# Nanobody variants against a DUF4892 domain-containing protein

The target was a DUF4892 domain-containing protein from Alphaproteobacteria.

Target sequence: MLLLVLFGAAQAMAASPPRLLSDLDIPLMPGFVEEGDSRVVFDTPQGRIIEVRAMGQQNRQKTLDYYRLLLPSLGWRRIADKSADCGAFCLMARREAEILKLTVTEIKQPRHKTLIYFSVNPE

Starting nanobody, numbered sequentially along the chain: QLQLVESGGGLVQAGGSLRLSCTASGSTYVMGWFRQGPGKEREFVASIEVSSGSTYYVDSVKGRFTISRDNAKNTLYLQMNSLKSEDTAVYYCAALQLLPGQFYFHWGKGTRVTVSS

Predicted structure:
């Protein structure tokens, strides 16, 4: 019974939510789901601004390390602190003319949640 | 269940060299090294894409460390040259495994590197 429920939920997630954040072509870490209505896309003369939020239960450090390992393989090069206002649970990266800021926040109440904020802006 | 087993840590004098190894029990998409020094947060060191061989490094190790992989042995290496005291850390092998639909993240248990002055 429990295993069938777990497999059913995993199959629903694999079949329903996209494996990639479609506008960003960035995989979503297992255990996270994109929050409905969180995606914002603005077209500007300098390029697009894209903001997306995802929620899950993974701890903040593991979440950050996941993307630290993944993003370079997708062409995102880490940016030095000089151009970034980025704390301990944040990273910034460049790919072509786009700057990604990824921030990981934990909310402990009313229930523990981990939020990933993805923000892409033109350079 | 993907297993990552590190080896090659030890004590070395500043300016010296050391080579770390990490063997994976199955196929991987990306492999890399993280490290955690005394009283510090864990940090990314280097990674390699398995299929392309493309490599990425944190700035503090560029020119001193070289990441590589032996595909036949499923073994990741980190060649560390010109070691400094600030390189003292537990070094962790990490990998992303691509299974249908998702990337799964795996860690090794770590291997200790101590650089003495």
């Amino acid at each position: 019974m429990l295993l069938l429920v777990l497999f059913g939920a995993a199959q629903a997630m694999a079949a329903s939510p996209p494996r990639l954040l479609s506008d960003l072509d960035i995989p979503l870490m297992p255990g996270f789901v994109e929050e409905g209505d969180s995606r914002v896309v603005f077209d500007t003369p300098q390029g697009r601004i894209i903001e997306v939020r995802a929620m899950g239960q993974q701890n903040r450090q593991k979440t950050l390390d996941y993307y630290r390992l993944l993003l370079p393989s997708l062409g995102w090069r880490r940016i030095a602190d000089k151009s970034a206002d980025c704390g301990a649970f944040c990273l910034m990266a460049r790919r072509e003319a786009e700057i990604l800021k990824l921030t990981v926040t934990e909310i402990k109440q009313p229930r523990h949640k981990t939020l990933i904020y993805f923000s892409v802006n033109p350079e | 269940q993907l297993q990552l087993v590190e080896s090659g840590g030890g004590l070395v004098q500043a300016g010296g060299s050391l080579r770390l190894s990490c063997t994976a029990s199955g196929s991987t998409y990306v492999m890399g090294w993280f490290r955690q020094g005394p009283g510090k947060e864990r940090e990314f060191v280097a990674s390699i894409e398995v299929s392309s061989g493309s490599t990425y490094y944190v700035d503090s190790v560029k020119g001193r460390f070289t990441i590589s992989r032996d595909n036949a042995k499923n073994t990741l290496y980190l060649q560390m040259n010109s070691l400094k005291s600030e390189d003292t850390a537990v070094y962790y092998c990490a990998a992303l495994q691509l299974l249908p639909g998702q990337f799964y993240f795996h860690w090794g248990k770590g291997t200790r590197v101590t650089v003495s002055s």

All structures and effects on binding described here came from computation, and none was measured.

## CDR3 and the target's helix and loops

The first candidate, F103A, was predicted to be very harmful. In the starting design, F103 in the binder's CDR3 loop lay against target P27, Y66 and L70, spanning a loop and a helix. With alanine there, the nanobody could not be placed reliably on the target. A methyl group was probably too small to cover this hydrophobic patch, and the start remained the running best.

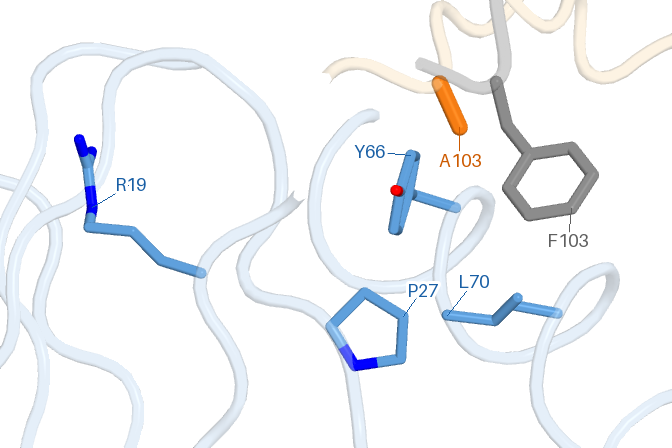
F103A beside target R19, P27, Y66 and L70, with the old side chain in gray, the new one in orange and target residues in blue. Dashes in these pictures mark polar contacts in a single prediction; the description keeps to bonds found in a majority of the models.

L96Y+F105H was also predicted to do great harm and was dropped. Binder L96 had nestled against target Y66, L69 and L70, while binder F105 covered K62, D65, Y66 and L69. The candidate gave no trustworthy complex. Tyrosine may have crowded the helix, or histidine may have suited it poorly, but the two effects could not be separated.

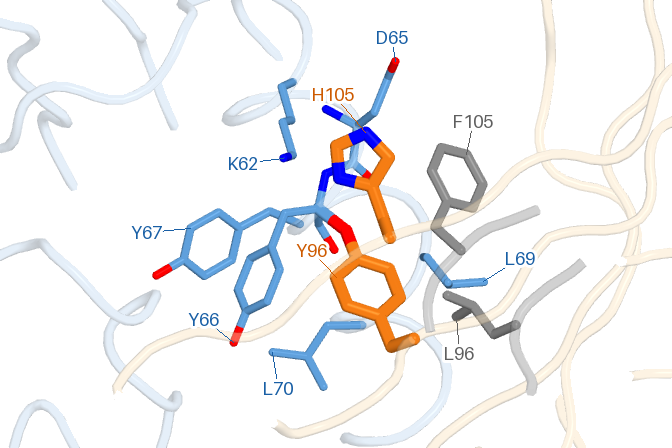
L96Y+F105H with target K62, D65, Y66, Y67, L69 and L70.

G101R+Y104R came out as harmless in the prediction, about level with the running best. Binder G101 had only grazed target R19, whereas R101 rested on S16 and formed a backbone-to-backbone hydrogen bond with it. Binder Y104 had leaned on target P30, but R104 found no lasting partner. The gain and loss may have cancelled, or both may have mattered little. Neither swap was kept.

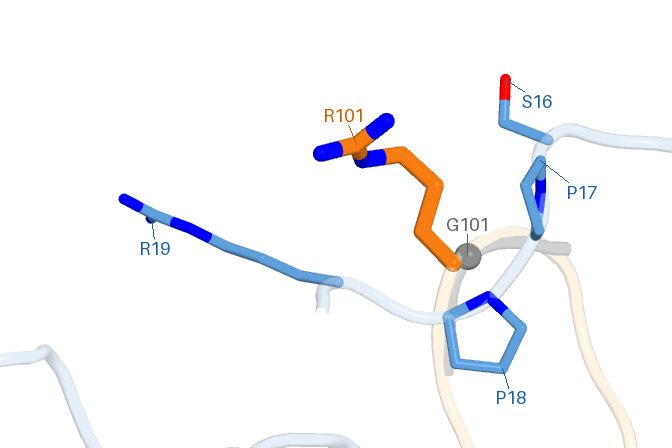
G101R near target S16, P17, P18 and R19, with the old binder superimposed on the new pose.

The single swap F105N was predicted to be harmless. Where the binder's phenylalanine had reached target K62, D65, Y66 and L69, asparagine touched only Y66. That a smaller, polar residue did about as well suggested that the ring was dispensable here. The running best stayed unchanged.

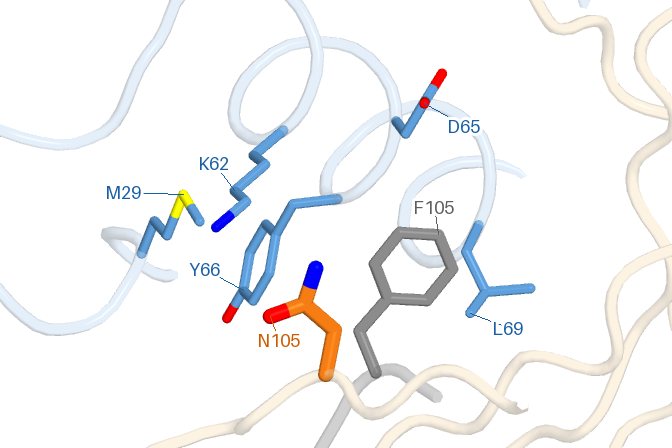
F105N with target M29, K62, D65, Y66 and L69.

L98I was predicted to be strongly harmful and was set aside. Binder L98 had no consistent target contact in the start, and isoleucine picked up target A15. Elsewhere, binder Q102 lost target P30 and binder F105 lost target K62. Isoleucine branches next to the backbone and may have altered the shape of CDR3, although these modest contact changes did not fully explain so large a penalty.

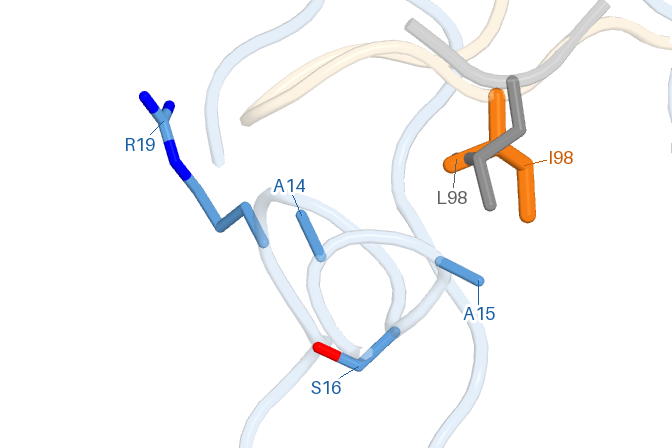
L98I with target A14, A15, S16 and R19.

## The binder face opposite target L69, P72 and S73

For Y56W, the prediction was a harmless swap with no real gain. Binder Y56 had sat against target P72 and S73 and hydrogen-bonded to the P72 backbone. Tryptophan kept the packing without that bond, and binder F44 also came away from target R68. An aromatic surface seemed to be enough at this position, but tyrosine was retained.

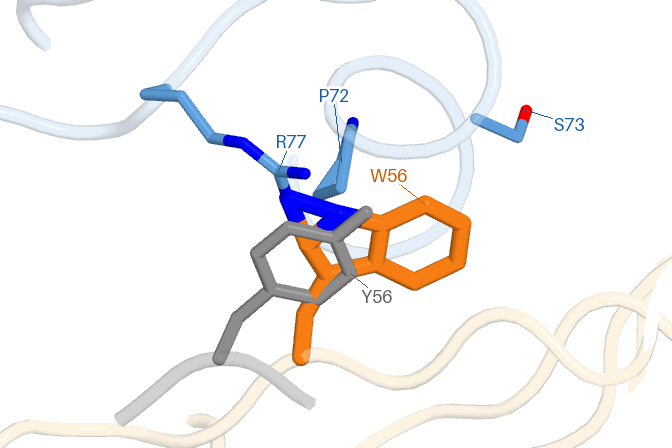
Y56W with target P72, S73 and R77.

The S47K candidate was predicted to be severely harmful and went no further. The binder's small serine had just brushed target L69 and P72, and with lysine no dependable binding arrangement emerged. A long, charged side chain probably found neither room nor a partner against these nonpolar residues.

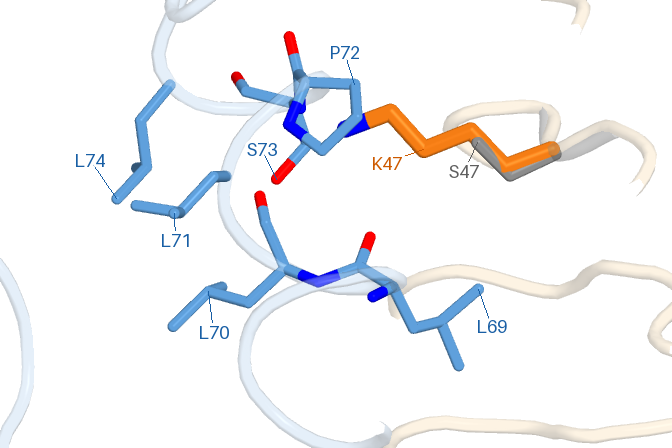
S47K superimposed on the earlier design's pose, with target L69, L70, L71, P72, S73 and L74.

S47V+E49S was likewise predicted to be very harmful and was discarded. Binder V47 made fuller contact with target L69 and P72 than serine had, while binder S49 scarcely reached target S73, on which E49 had rested. Binder Y56 gained target R77, but binder R42 lost its backbone hydrogen bond with target R68, and binder F105 lost target K62. Valine may have nudged the partners out of register, or the shorter residue at 49 may have removed useful support.

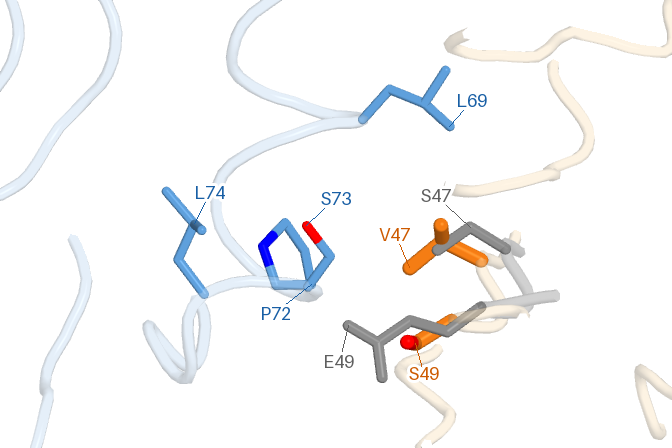
S47V+E49S with target L69, P72, S73 and L74.

Great harm was predicted for G32D+Y104R, leaving the start as the running best. Binder G32 had lain at the edge of contact with target L69, and binder Y104 against target P30. The candidate could not be positioned with confidence. Since Y104R had been tolerated alongside G101R, suspicion fell on the aspartate, which would put a charge beside a leucine, although G32D was never tried alone.

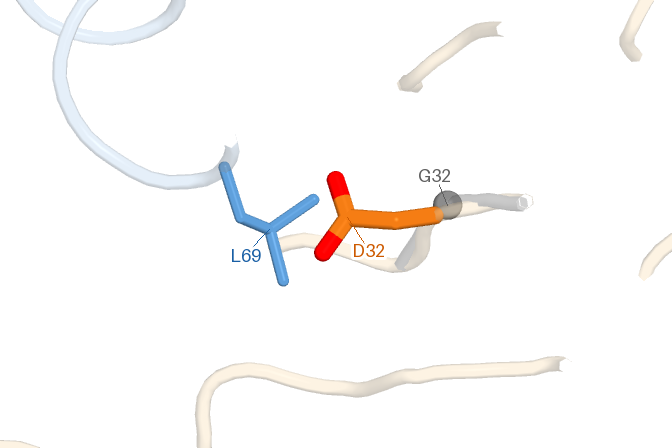
G32D superimposed on the earlier design's pose, with target L69.

## Around target Y66 and S73

F103I was predicted to be helpful and became the running best. Binder I103 kept the phenylalanine's contacts with target P27 and Y66, gave up L70 and added a backbone hydrogen bond with Y66. Binder Y29 also gained a hydrogen bond to target S73. A more compact hydrophobic side chain may have let the loop settle closer while still covering the patch, as alanine presumably could not.

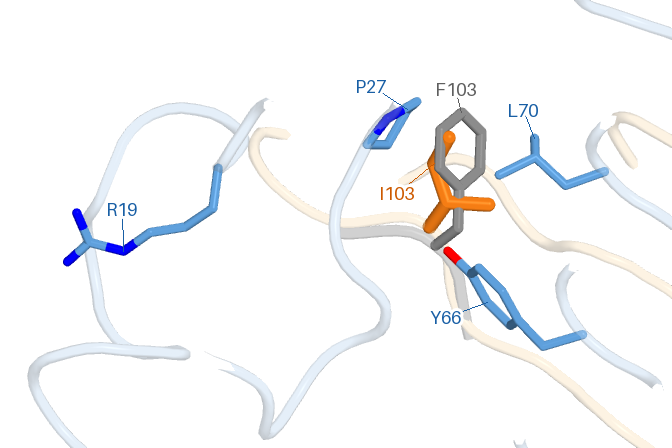
F103I with target R19, P27, Y66 and L70.

Added to that design, E49K was predicted to be helpful too, and the running best now carried both swaps. The binder's glutamate had simply rested on target S73. Lysine preserved that contact and hydrogen-bonded to the S73 backbone. Its amino group can donate to a backbone carbonyl, which a charged glutamate cannot do, and this plausibly accounted for the gain.

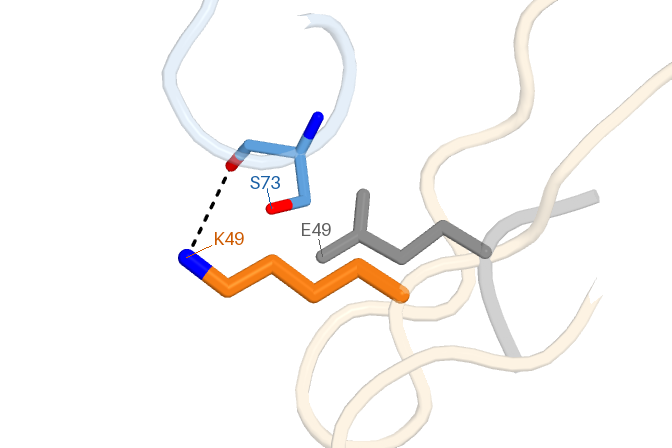
E49K with target S73.

## The target helix and the loop beyond it

L96I+F105L was predicted to be highly harmful and was not adopted. In the running best, binder L96 touched target Y66, L69 and L70, and binder F105 lay along K62, D65, Y66 and L69. Both replacements were hydrophobic, yet no convincing complex formed in the model. The earlier tolerance of F105N pointed toward the altered branching at 96, without isolating it.

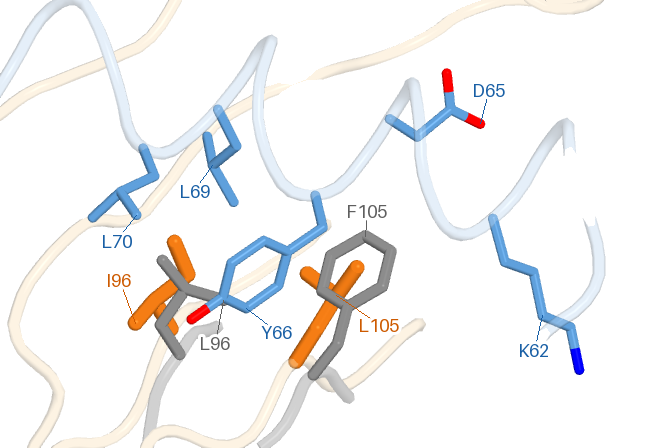
L96I+F105L with target K62, D65, Y66, L69 and L70.

The prediction for L96N+I103L was again very harmful, so the running best stood. Binder L96 had covered target Y66, L69 and L70, while binder I103 by then touched P18, P27 and Y66 and kept its backbone hydrogen bond with Y66. The candidate's placement was too uncertain to read new contacts from. A polar asparagine against the hydrophobic helix face was a plausible cause, but this pair alone could not establish it.

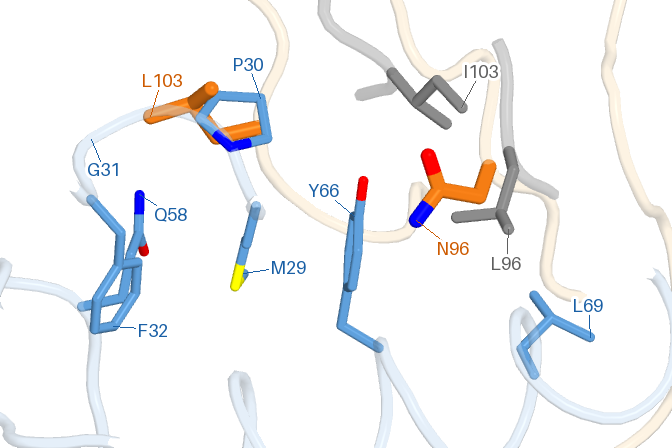
L96N+I103L superimposed on the earlier design's pose, with target M29, P30, G31, F32, Q58, Y66 and L69.

Y56P was predicted to be harmful and was left out. At this stage binder Y56 stretched across target P72, R77 and R78 and hydrogen-bonded to the R78 backbone. Proline held on to P72 alone. Losing the reach to the arginine-bearing loop was the likely cost, and proline may also have strained the binder's strand.

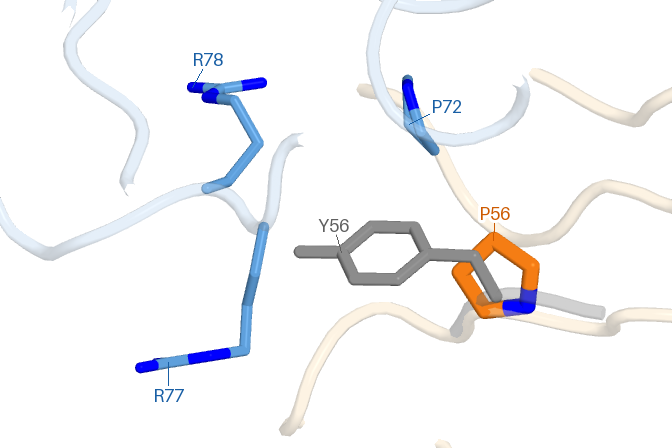
Y56P with target P72, R77 and R78.

On its own, L96V was predicted to be very harmful. Valine still met target Y66 and L69 but fell short of L70. New contacts appeared between binder Y29, V30 and I103 and target L70, S73 and P30, respectively. However, the hydrogen bonds from binder Y56 to target R78 and from binder I103 to target Y66 disappeared, and binder Q102 left target P30. Leucine's length seemed to seat the wider interface, and it was retained.

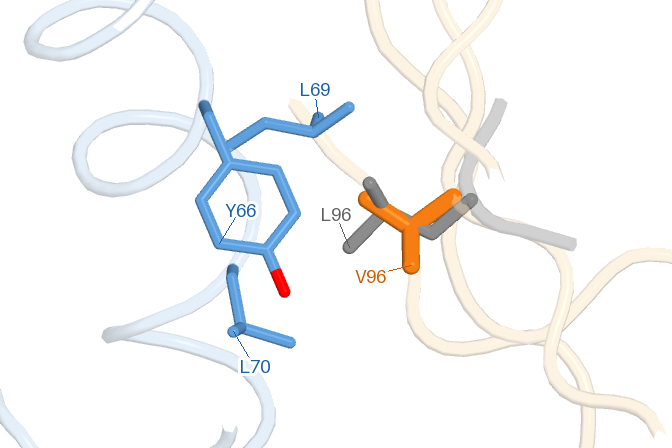
L96V with target Y66, L69 and L70.

## CDR3 between target Y66 and the N-terminal loop

I103L+F105M was predicted to be helpful and was carried into the running best. Binder L103 kept target P18 and P27 and the backbone hydrogen bond with Y66, though it no longer packed against that tyrosine. Binder M105 retained target D65, Y66 and L69 and released K62. The contacts alone did not explain the gain, and neither swap could take sole credit. The result did make L96N the likelier source of harm in L96N+I103L.

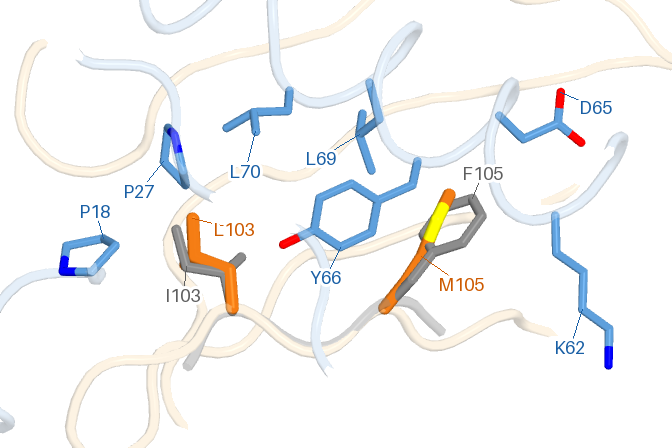
I103L+F105M with target P18, P27, K62, D65, Y66, L69 and L70.

G101W was predicted to be harmless, roughly matching the running best, and was not kept. In that design, binder G101 formed backbone-to-backbone hydrogen bonds with target S16 and R19. Tryptophan preserved the R19 bond and exchanged the other for packing against S16 and P17, apparently an even trade.

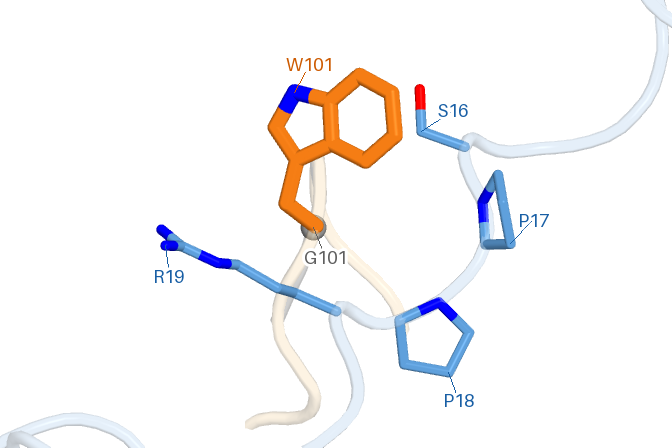
G101W with target S16, P17, P18 and R19.

## The whole interface

The overall best design carried E49K+F103L+F105M relative to the start, and its predicted binding was far better, with a confidently modelled interface.

Final sequence: QLQLVESGGGLVQAGGSLRLSCTASGSTYVMGWFRQGPGKEREFVASIKVSSGSTYYVDSVKGRFTISRDNAKNTLYLQMNSLKSEDTAVYYCAALQLLPGQLYMHWGKGTRVTVSS

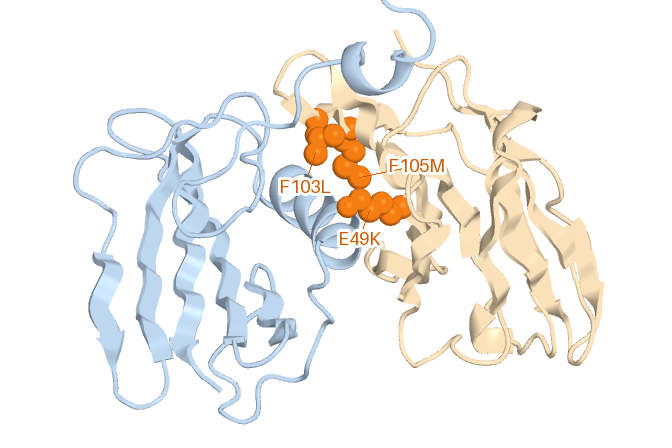
The final complex, with the target in pale blue, the binder in pale orange and the side chains changed by E49K+F103L+F105M as orange spheres.

The predictions favored a close hydrophobic fit over target Y66, L69 and L70. Binder L96 was central, and every candidate that replaced it fared far worse. Binder V30, F34 and F44 also lined target L69, while binder W107 touched target D65 and binder R42 formed a salt bridge with it. Binder position 103 did best with a sizeable aliphatic residue facing target P18 and P27. Position 105 was more forgiving, with methionine favored in combination with L103.

Toward the edges, the predictions favored lysine at binder 49 for the target's S73 backbone and an aromatic residue at binder 56 over target P72, while binder 101 accepted large side chains without benefit. They argued against alanine at binder 103, proline at 56, isoleucine at 98 and lysine at 47, and, less directly, against a charge at 32 beside target L69.